# Reading a Nanobody Interface on a Winged Helix Protein

## The surface and the loops that cover it

The binder covers a mostly helical face of its target, a winged helix DNA-binding protein from *Clostridium botulinum*. Polar and charged helix residues make up much of this face, and a small patch of strand residues, partly aromatic, lies beside them. The binder is a nanobody, a single antibody domain that reaches its target mainly through three loops, CDR1, CDR2 and CDR3.

Nobody has made or tested any binder described here: structures and binding effects alike are computed predictions.

Target sequence: MESHIFLKDIAKGLNNISWDILSMLKANEKLSYGNIKDKLNISQNKVSKELARLEGALLIDSKRDEVDARVYVFTLTENGFKILDNK

Starting nanobody: QVQLVESGGGLVQAGDSLRLSCAASGRTDSIEYMAWFRQAPGKEREFVAAIFWSDGDTYYADSVRGRFTISKDNAKNTVNLRMNSLKSEDTAIYYCAADVVYYDDDSGNPVMQKYWGQGTQVTVSS

Folding the sequences together gives this model.
């Protein structure tokens, strides 16, 4: 039944920080939490909330870094690439 | 420094409801948010829902929006996931996770660390 993701509706709920994160992940393949925070220059709470929002919208994924397993890195999903292409 | 224990999994029929709980102990005052993930056989672990510890803000994956509700009980250091209208596609091991941000002593950079529970099996038969 829920075979469709309405990227247009998802895009309406994204703010400037959301788009900035998506764009930097497209440009950089993967980024750590610290990389993203440094680039955004906003509070830790705001970074964490925006990452959770994007992960909940299935636009990004997080996984352990292959080199330092204590560190989580973020990447775009297929829908993350698509929503940027249709911006 | 954070220990997480899930409970409440089981075998249910499609359309049923189920409530999962995750009890947090240890350094719980350092948690940014807690989340539920799930992993079905042969699939990657996927995000389900999250709740922010300080203000109770919530986020949901689209696949569960409107059916699942995440909540917290600060007095018990517990996060709950109420799952309504369960489908066979919801069959998975459900993991509780807690996210903590700390500064790495060696690099000085902020690092997100995720702590995981052992998981609880949810099986939805049709």
């Amino acid at each position: 039944m829920e075979s469709h993701i309405f990227l247009k509706d998802i895009a309406k709920g994204l703010n400037n920080i959301s788009w900035d994160i998506l764009s930097m992940l497209k440009a950089n393949e993967k980024l750590s939490y610290g990389n993203i925070k440094d680039k955004l220059n906003i509070s830790q709470n705001k970074v964490s909330k925006e990452l959770a929002r994007l992960e909940g919208a299935l636009l990004i994924d997080s996984k352990r870094d292959e080199v330092d397993a204590r560190v989580y890195v973020f990447t775009l999903t297929e829908n993350g690439f698509k929503i940027l292409d249709n911006k | 420094q954070v220990q997480l224990v899930e409970s409440g999994g089981g075998l249910v029929q499609a359309g049923d409801s189920l409530r999962l709980s995750c009890a947090a102990s240890g350094r719980t005052d350092s948690i940014e948010y807690m989340a539920w993930f799930r992993q079905a056989p042969g699939k990657e672990r996927e995000f389900v829902a999250a709740i922010f510890w300080s203000d109770g803000d919530t986020y949901y994956a689209d696949s569960v929006r409107g059916r699942f509700t995440i909540s917290k009980d600060n007095a018990k250091n517990t996060v709950n996931l109420r799952m309504n209208s369960l489908k066979s596609e919801d069959t998975a091991i459900y993991y509780c996770a807690a996210d903590v941000v700390y500064y790495d002593d060696d690099s000085g950079n902020p690092v997100m660390q995720k702590y995981w529970g052992q998981g609880t099996q949810v099986t939805v038969s049709s």

Residues are numbered sequentially along each chain as shown, not by an antibody scheme.

In the starting model, CDR1 placed E32 in hydrogen bonds with the target's Q44 and S48, and Y33 against the target's A52. CDR2 set F52 on S48, K49 and A52, paired D55 and D57 with K49, and rested Y59 on A52 and R53. CDR3 supplied V101 and P110 around the target's Y33, and M112, Q113 and K114 near its strand residues and R70.

Each round tried mutations on the best design so far, called the reference. A variant predicted to bind better became the new reference; otherwise its mutations were dropped.

## The CDR3 flank and the CDR2 face

Round 1 combined Y103E and K114W, both in CDR3. Grafting them onto the reference was predicted to loosen its grip on the target by a large margin. Y103 had made only light contact with the target's K37 and Q44, while K114 had lain against Y72. The model found no reliable placement for the variant, so its new contacts cannot be read. One plausible factor is that tryptophan removed lysine's positive charge.

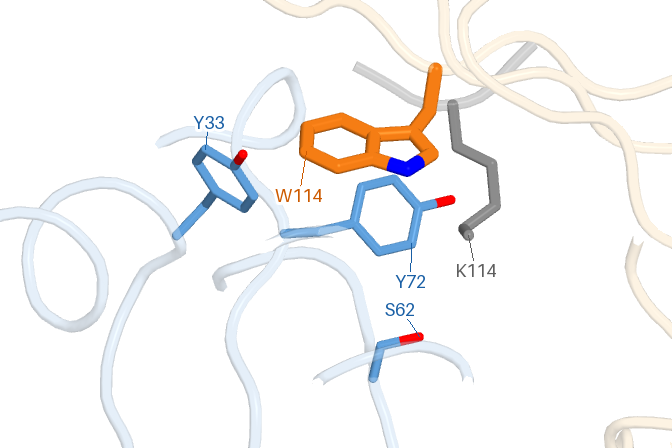
K114W near the target's Y33, S62 and Y72, with the old side chain in gray, the new one in orange and the target's residues in blue, laid onto the earlier design's pose. Dashes in these pictures mark polar contacts in a single prediction; some don't hold up in repeat predictions, and the text doesn't count them.

Round 2 paired F52N with D57I in CDR2. Introducing them into the binder was predicted to decrease its affinity for the target greatly. F52 had covered S48, K49 and A52, and D57 had formed a salt bridge with K49. Again the variant's pose was too uncertain to interpret. Isoleucine has no charge to offer a lysine, which probably contributed, though F52N could have done as much harm.

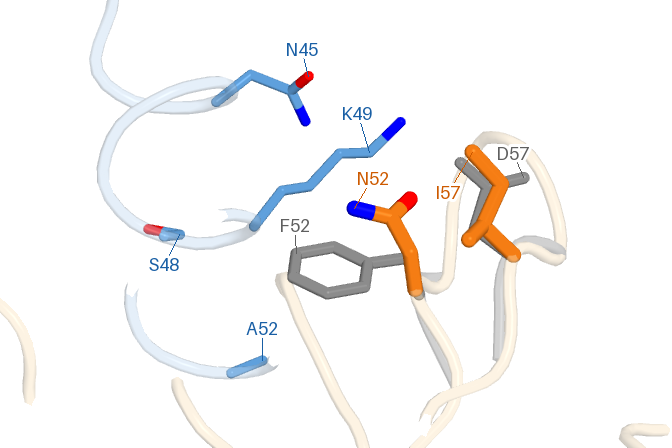
F52N and D57I beside the target's N45, S48, K49 and A52, laid onto the earlier design's pose.

Round 3 joined Y59D in CDR2 to K114M in CDR3. The predicted annotation for the pair was strongly affinity-reducing. Y59 had rested on the target's A52 and R53, and K114 on Y72. Aspartate's negative charge might have been expected to suit R53, so charge alone does not explain the result. Losing tyrosine's broad ring may have mattered more, but no dependable pose was available to check.

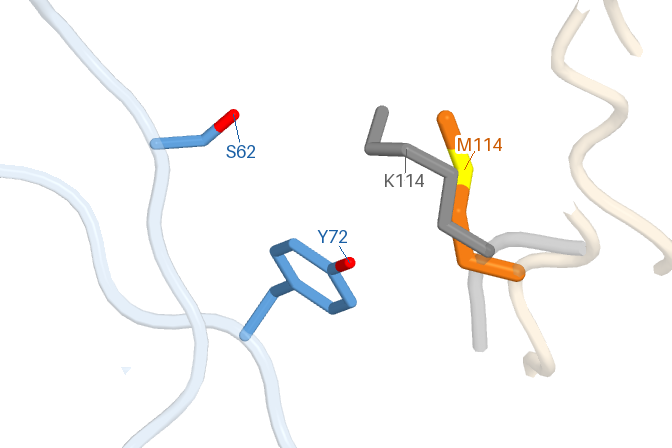
K114M beside the target's S62 and Y72, laid onto the earlier design's pose.

## CDR1 and the residues around it

Round 4 changed E32Q and Y33W in CDR1 along with K114F in CDR3. The predicted effect on the binder's hold on the target was much looser. In the reference, E32 hydrogen-bonded to Q44 and S48, the binder's Y33 touched A52, and K114 lay on Y72. The replacements had no trustworthy placement. Glutamine and phenylalanine each removed a charge, while tryptophan added bulk, and the round cannot say which change counted most.

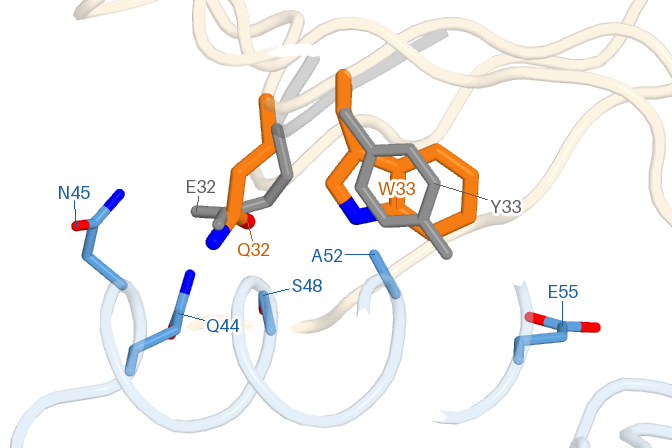
Y33W and E32Q near the target's Q44, N45, S48, A52 and E55, laid onto the earlier design's pose.

Round 5 brought together E32D in CDR1 with Y103D and P110T in CDR3. The variant looked like neither a better nor a worse binder than the reference, as far as the prediction could tell. D32 kept a hydrogen bond to S48 but lost the one to Q44. D103 held no lasting contact with the target. T110 still lay against the target's Y33 and K37, and its backbone bonded to that of G34. Retaining an acid at position 32 may have helped preserve binding. The reference stayed as it was.

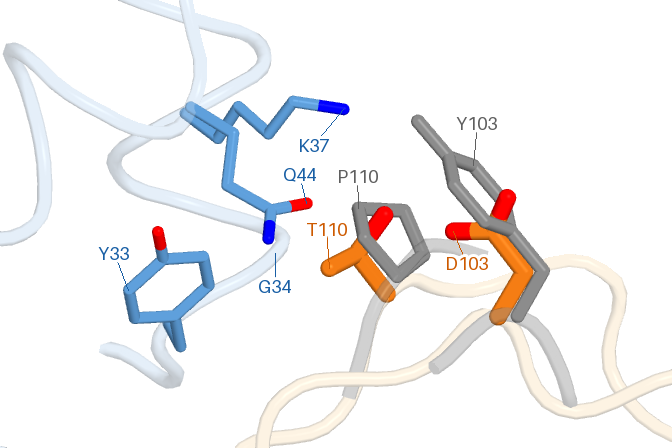
P110T and Y103D near the target's Y33, G34, K37 and Q44.

Round 6 put Y59N in CDR2 together with K114F in CDR3. Grafting the pair onto the reference was predicted to loosen its grip on the target, plainly though not drastically. The contacts at stake were those of Y59 with A52 and R53, and of K114 with Y72. The variant's own contacts could not be resolved. Asparagine is polar but much smaller than tyrosine, so lost surface is a reasonable suspect.

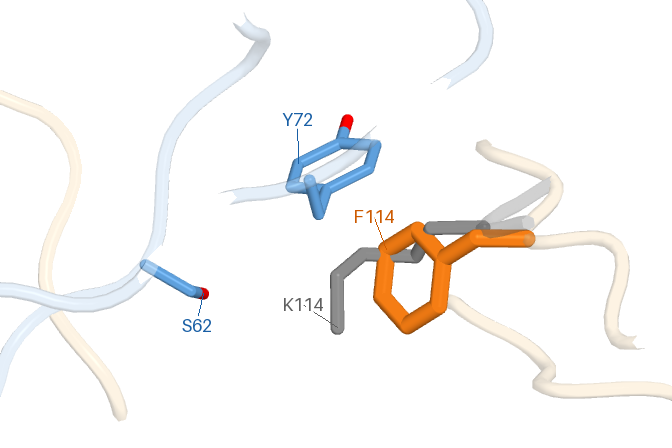
K114F beside the target's S62 and Y72, laid onto the earlier design's pose.

## The CDR2 acid and the tip of CDR3

Round 7 combined D57S in CDR2 with Y103E and Q113E in CDR3. Introducing the three into the binder was predicted to decrease its affinity for the target. D57 had paired with K49, Y103 had made slight contact with K37 and Q44, and Q113 had rested on R70. None of the new side chains could be placed with confidence. Serine cannot replace aspartate's charge opposite K49, a likely part of the loss. Glutamate near R70 looks favorable on charge alone, so that swap does not obviously explain it.

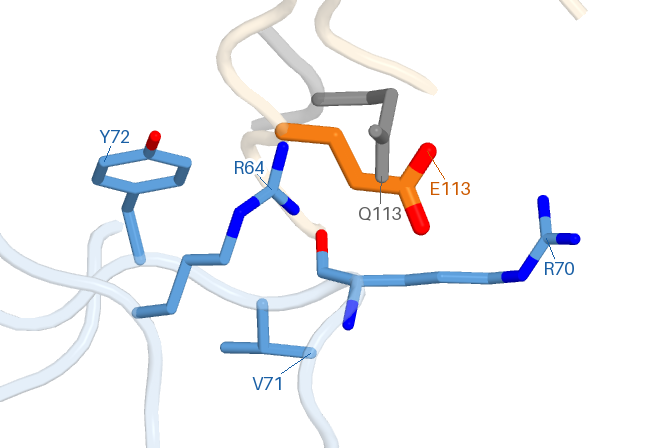
Q113E near the target's R64, R70, V71 and Y72.

Round 8 paired Y33P in CDR1 with M112W in CDR3. The predicted annotation for the pair was affinity-enhancing, and both mutations entered the new reference. P33 still lay against the target's A52. W112 kept the contacts M112 had made with the target's Y33, Y72 and F74, and added S62. Elsewhere, E32 exchanged its bonds to Q44 and S48 for one to N45, S54 gained a bond to N45, and P110 no longer touched K37. Tryptophan's larger aromatic surface probably suits this patch, but the round did not separate it from Y33P.

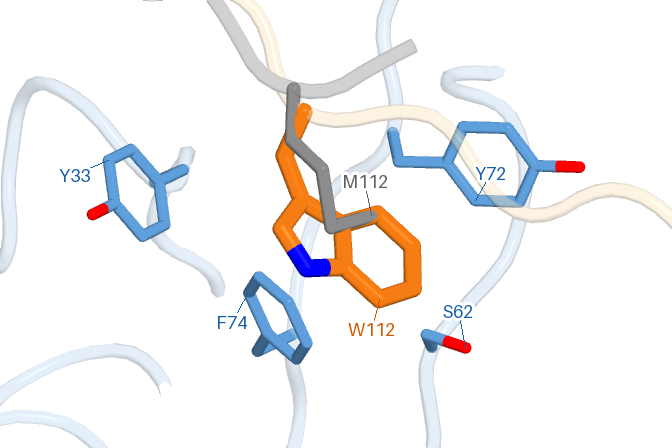
M112W beside the target's Y33, S62, Y72 and F74.

Round 9 tested D99T, Y103D and P110T, all in CDR3. The predicted effect on the binder's hold on the target was looser. In the new reference, D99 sat near E55, a residue of like charge, and Y103 hydrogen-bonded to Q44. Neither T99 nor D103 kept a lasting contact, while T110 still lay on the target's Y33. Losing the bond from Y103 may have contributed. Removing D99's negative charge should have eased repulsion, so the contacts do not explain how D99T could have hurt.

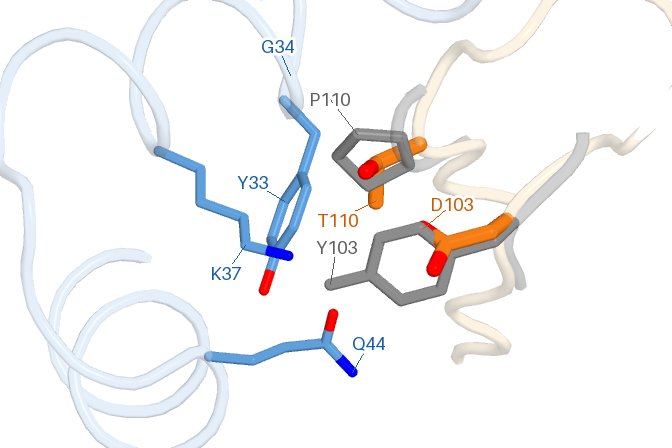
P110T and Y103D near the target's Y33, G34, K37 and Q44.

## The Y59 contact and the strand-facing side of CDR3

Round 10 changed Y59F in CDR2 and V111I in CDR3. The variant looked like a far worse binder than the reference in the prediction. Y59 had both hydrogen-bonded to R53 and lain against it, whereas V111 had only grazed R70. No firm pose emerged for the variant. Phenylalanine keeps the ring but lacks the hydroxyl group, so tyrosine's polar end may matter as well as its ring.

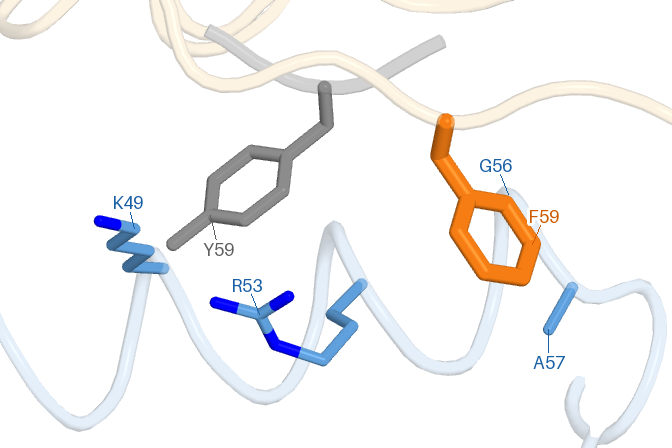
Y59F near the target's K49, R53, G56 and A57.

Round 11 paired D57M in CDR2 with Y103F in CDR3. Grafting them onto the reference was predicted to loosen its grip on the target severely. The binder settled into a different pose. D57 had held a salt bridge with K49, but M57 lay against K12 and G13 instead. F103 rested on Q44 and N45 where Y103 had bonded to Q44. Losing the charge opposite K49 is a likely contributor, although the changed pose blurs any comparison.

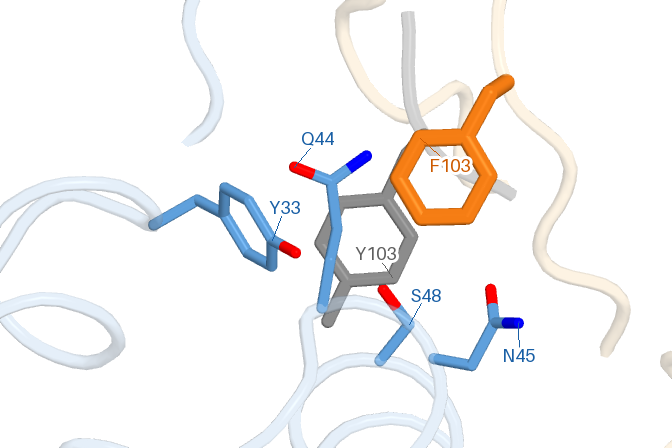
Y103F near the target's Y33, Q44, N45 and S48, with the old binder laid onto the new pose.

Round 12 joined F52W in CDR2 to K114P in CDR3. Introducing them into the binder was predicted to decrease its affinity for the target by a wide margin. F52 had covered K49 and A52. K114 had formed a salt bridge with E55, while its backbone bonded to Y72. The model gave no settled picture of the replacements. Proline lacks lysine's charge, so the pairing with E55 could not survive; tryptophan may also have been too large for F52's place.

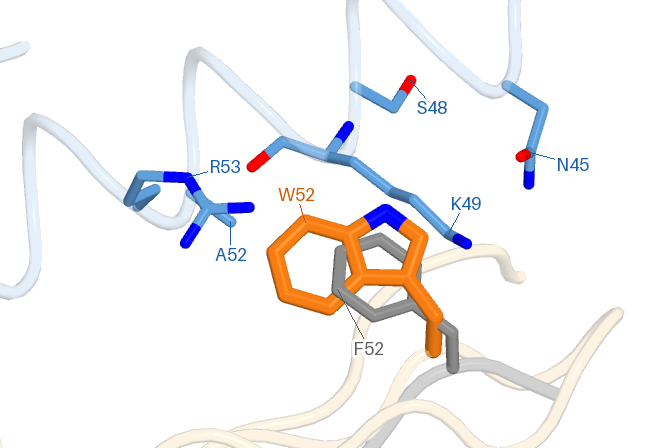
F52W near the target's N45, S48, K49, A52 and R53, laid onto the earlier design's pose.

Round 13 combined Y59R in CDR2 with W112I and Q113R in CDR3. The predicted annotation was strongly affinity-reducing. Y59 had bonded to R53, W112 had covered Y33, S62, Y72 and F74 of the target, and Q113 had hydrogen-bonded to the backbone of R70 while lying on Y72. The variant's pose could not be relied on. Isoleucine is much smaller than tryptophan, and both new arginines faced target arginines, so several losses may have added up.

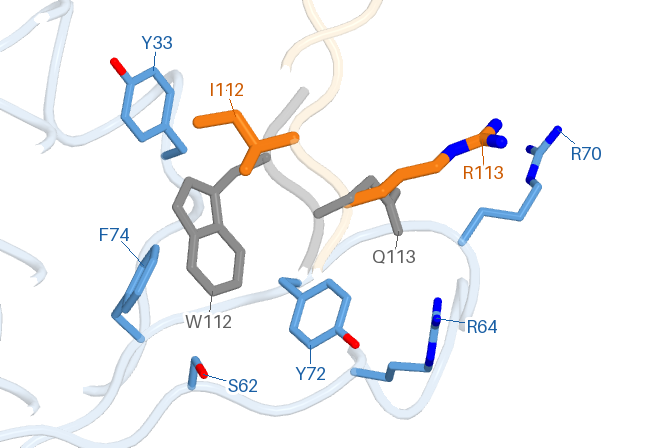
W112I and Q113R near the target's Y33, S62, R64, R70, Y72 and F74, laid onto the earlier design's pose.

## CDR1 again, and the core of the contact

Round 14 brought in E32D and P33Y in CDR1 with V111I in CDR3. The predicted effect on the binder's hold on the target was tighter, and all three mutations entered the reference. D32 hydrogen-bonded to S48, where E32 had bonded to N45. Y33 returned to its starting identity and, like P33, lay against the target's A52. I111 touched R70 as lightly as V111 had. These modest contact changes do not show which mutation brought the gain.

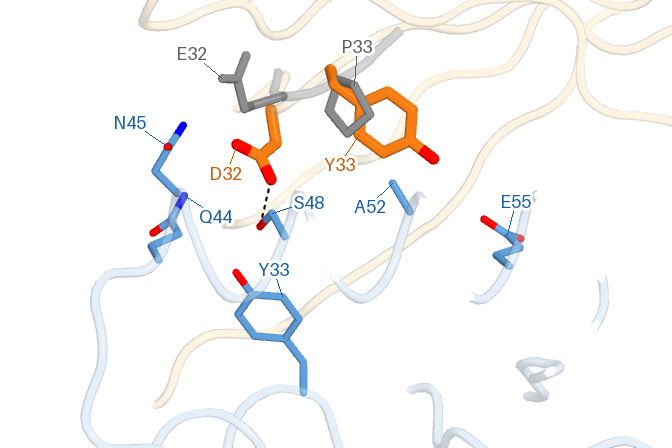
E32D and P33Y near the target's Y33, Q44, N45, S48, A52 and E55.

Round 15 paired F52A in CDR2 with W112Y in CDR3. The variant looked like a far worse binder than the reference, according to the prediction. F52 had covered S48, K49 and A52, but A52 on the binder held no steady contact. Y112 still reached the target's Y33, Y72 and F74, though not S62, and K114 gained contact with Y72. Alanine is simply too small to fill phenylalanine's place, the likelier main cause here, though W112Y may have added to it.

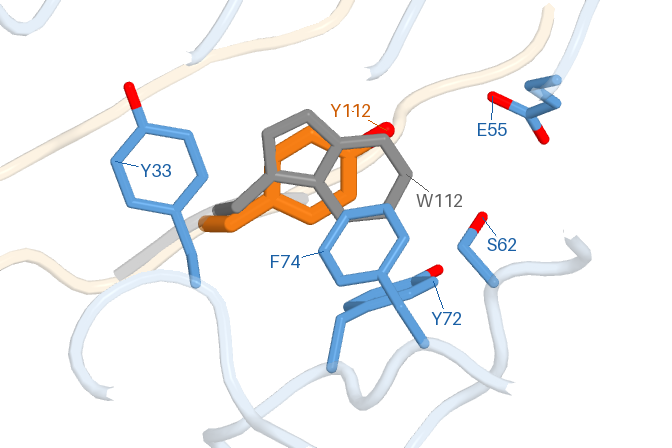
W112Y near the target's Y33, E55, S62, Y72 and F74.

Round 16 changed D57N in CDR2 with V101Q and P110F in CDR3. Grafting the three onto the reference was predicted to loosen its grip on the target dramatically. D57 had paired with K49, V101 had lain on the target's Y33 and Q44, and P110 on Y33 and G34. The new contacts were unreadable. Asparagine resembles aspartate in size but carries no charge, so the lost attraction to K49 is one probable factor among three changes.

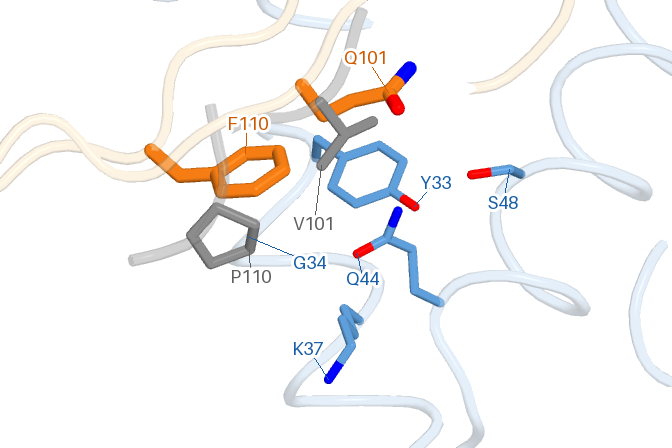
V101Q and P110F near the target's Y33, G34, K37, Q44 and S48, laid onto the earlier design's pose.

Round 17 combined Y33H in CDR1 with D55I in CDR2. Introducing them into the binder was predicted to decrease its affinity for the target sharply. The binder's Y33 had rested on A52, and D55 had formed a salt bridge with K49. Neither replacement had a dependable position. Isoleucine could not maintain that charge pairing, a probable contributor; the share due to histidine remains unknown.

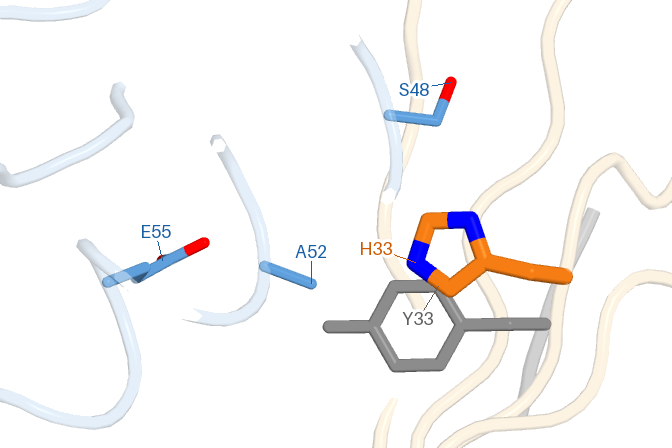
Y33H near the target's S48, A52 and E55.

Round 18 joined D32T in CDR1, Y59E in CDR2 and K114G in CDR3. The predicted annotation was strongly affinity-reducing. D32 had bonded to S48, Y59 had lain on R53, and K114 had paired with E55. The model could not place the variant securely. Glycine has no side chain with which to reach E55, so that attraction was probably lost, but the other two changes may have mattered equally.

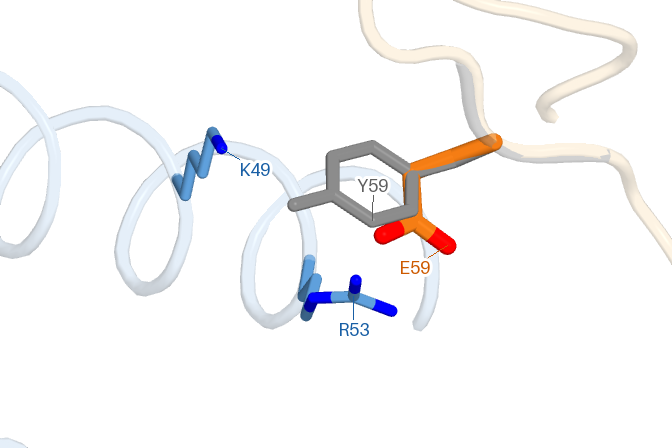
Y59E near the target's K49 and R53, laid onto the earlier design's pose.

## The complete interface

The best design overall was the one from round 14. It differs from the start by E32D, V111I and M112W, with the original Y33 restored, and is predicted to bind far better than the start. Its modelled interface carries only moderate confidence.

Final nanobody: QVQLVESGGGLVQAGDSLRLSCAASGRTDSIDYMAWFRQAPGKEREFVAAIFWSDGDTYYADSVRGRFTISKDNAKNTVNLRMNSLKSEDTAIYYCAADVVYYDDDSGNPIWQKYWGQGTQVTVSS

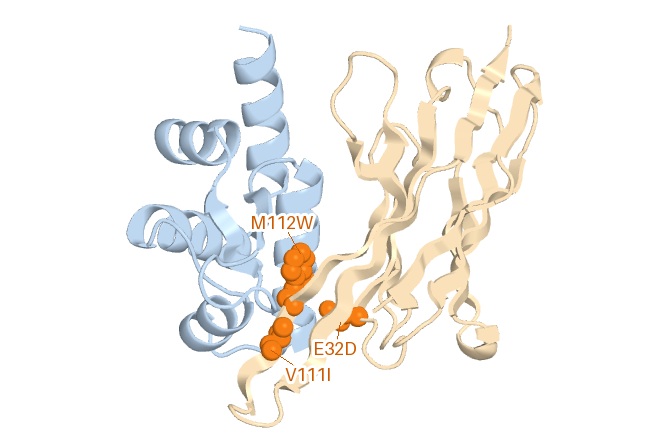
The whole final complex, with the target in pale blue, the binder in pale orange and the side chains that differ from the start as orange spheres.

## What this target wants from a binder

The predictions favor a CDR2 that answers K49 with negative charge. Every uncharged replacement tried at D57 accompanied a loss, as did the single one at D55. They also favor phenylalanine at position 52: asparagine and alanine were smaller, tryptophan was larger, and all appeared in much weaker variants. At position 59, tyrosine looks best kept, since acidic, basic, small polar and plain aromatic substitutes all came with losses.

In CDR3, a large aromatic side chain at position 112 appears to suit the patch formed by the target's Y33, S62, Y72 and F74. Tryptophan arrived with a gain and stayed through the next one, while isoleucine and tyrosine appeared in losing combinations. Lysine at 114 is worth keeping for its charge near E55, and neutral glutamine at 113 for its place beside R70. A greasy V101 and a compact residue at 110 seem prudent, on thinner evidence.

In CDR1, an acid at position 32 is favored, with aspartate present in the best design. Tyrosine at 33 is a sensible choice, though proline also appeared in an improved variant. Because mutations always came in groups, these remain preferences to test one at a time, not settled rules.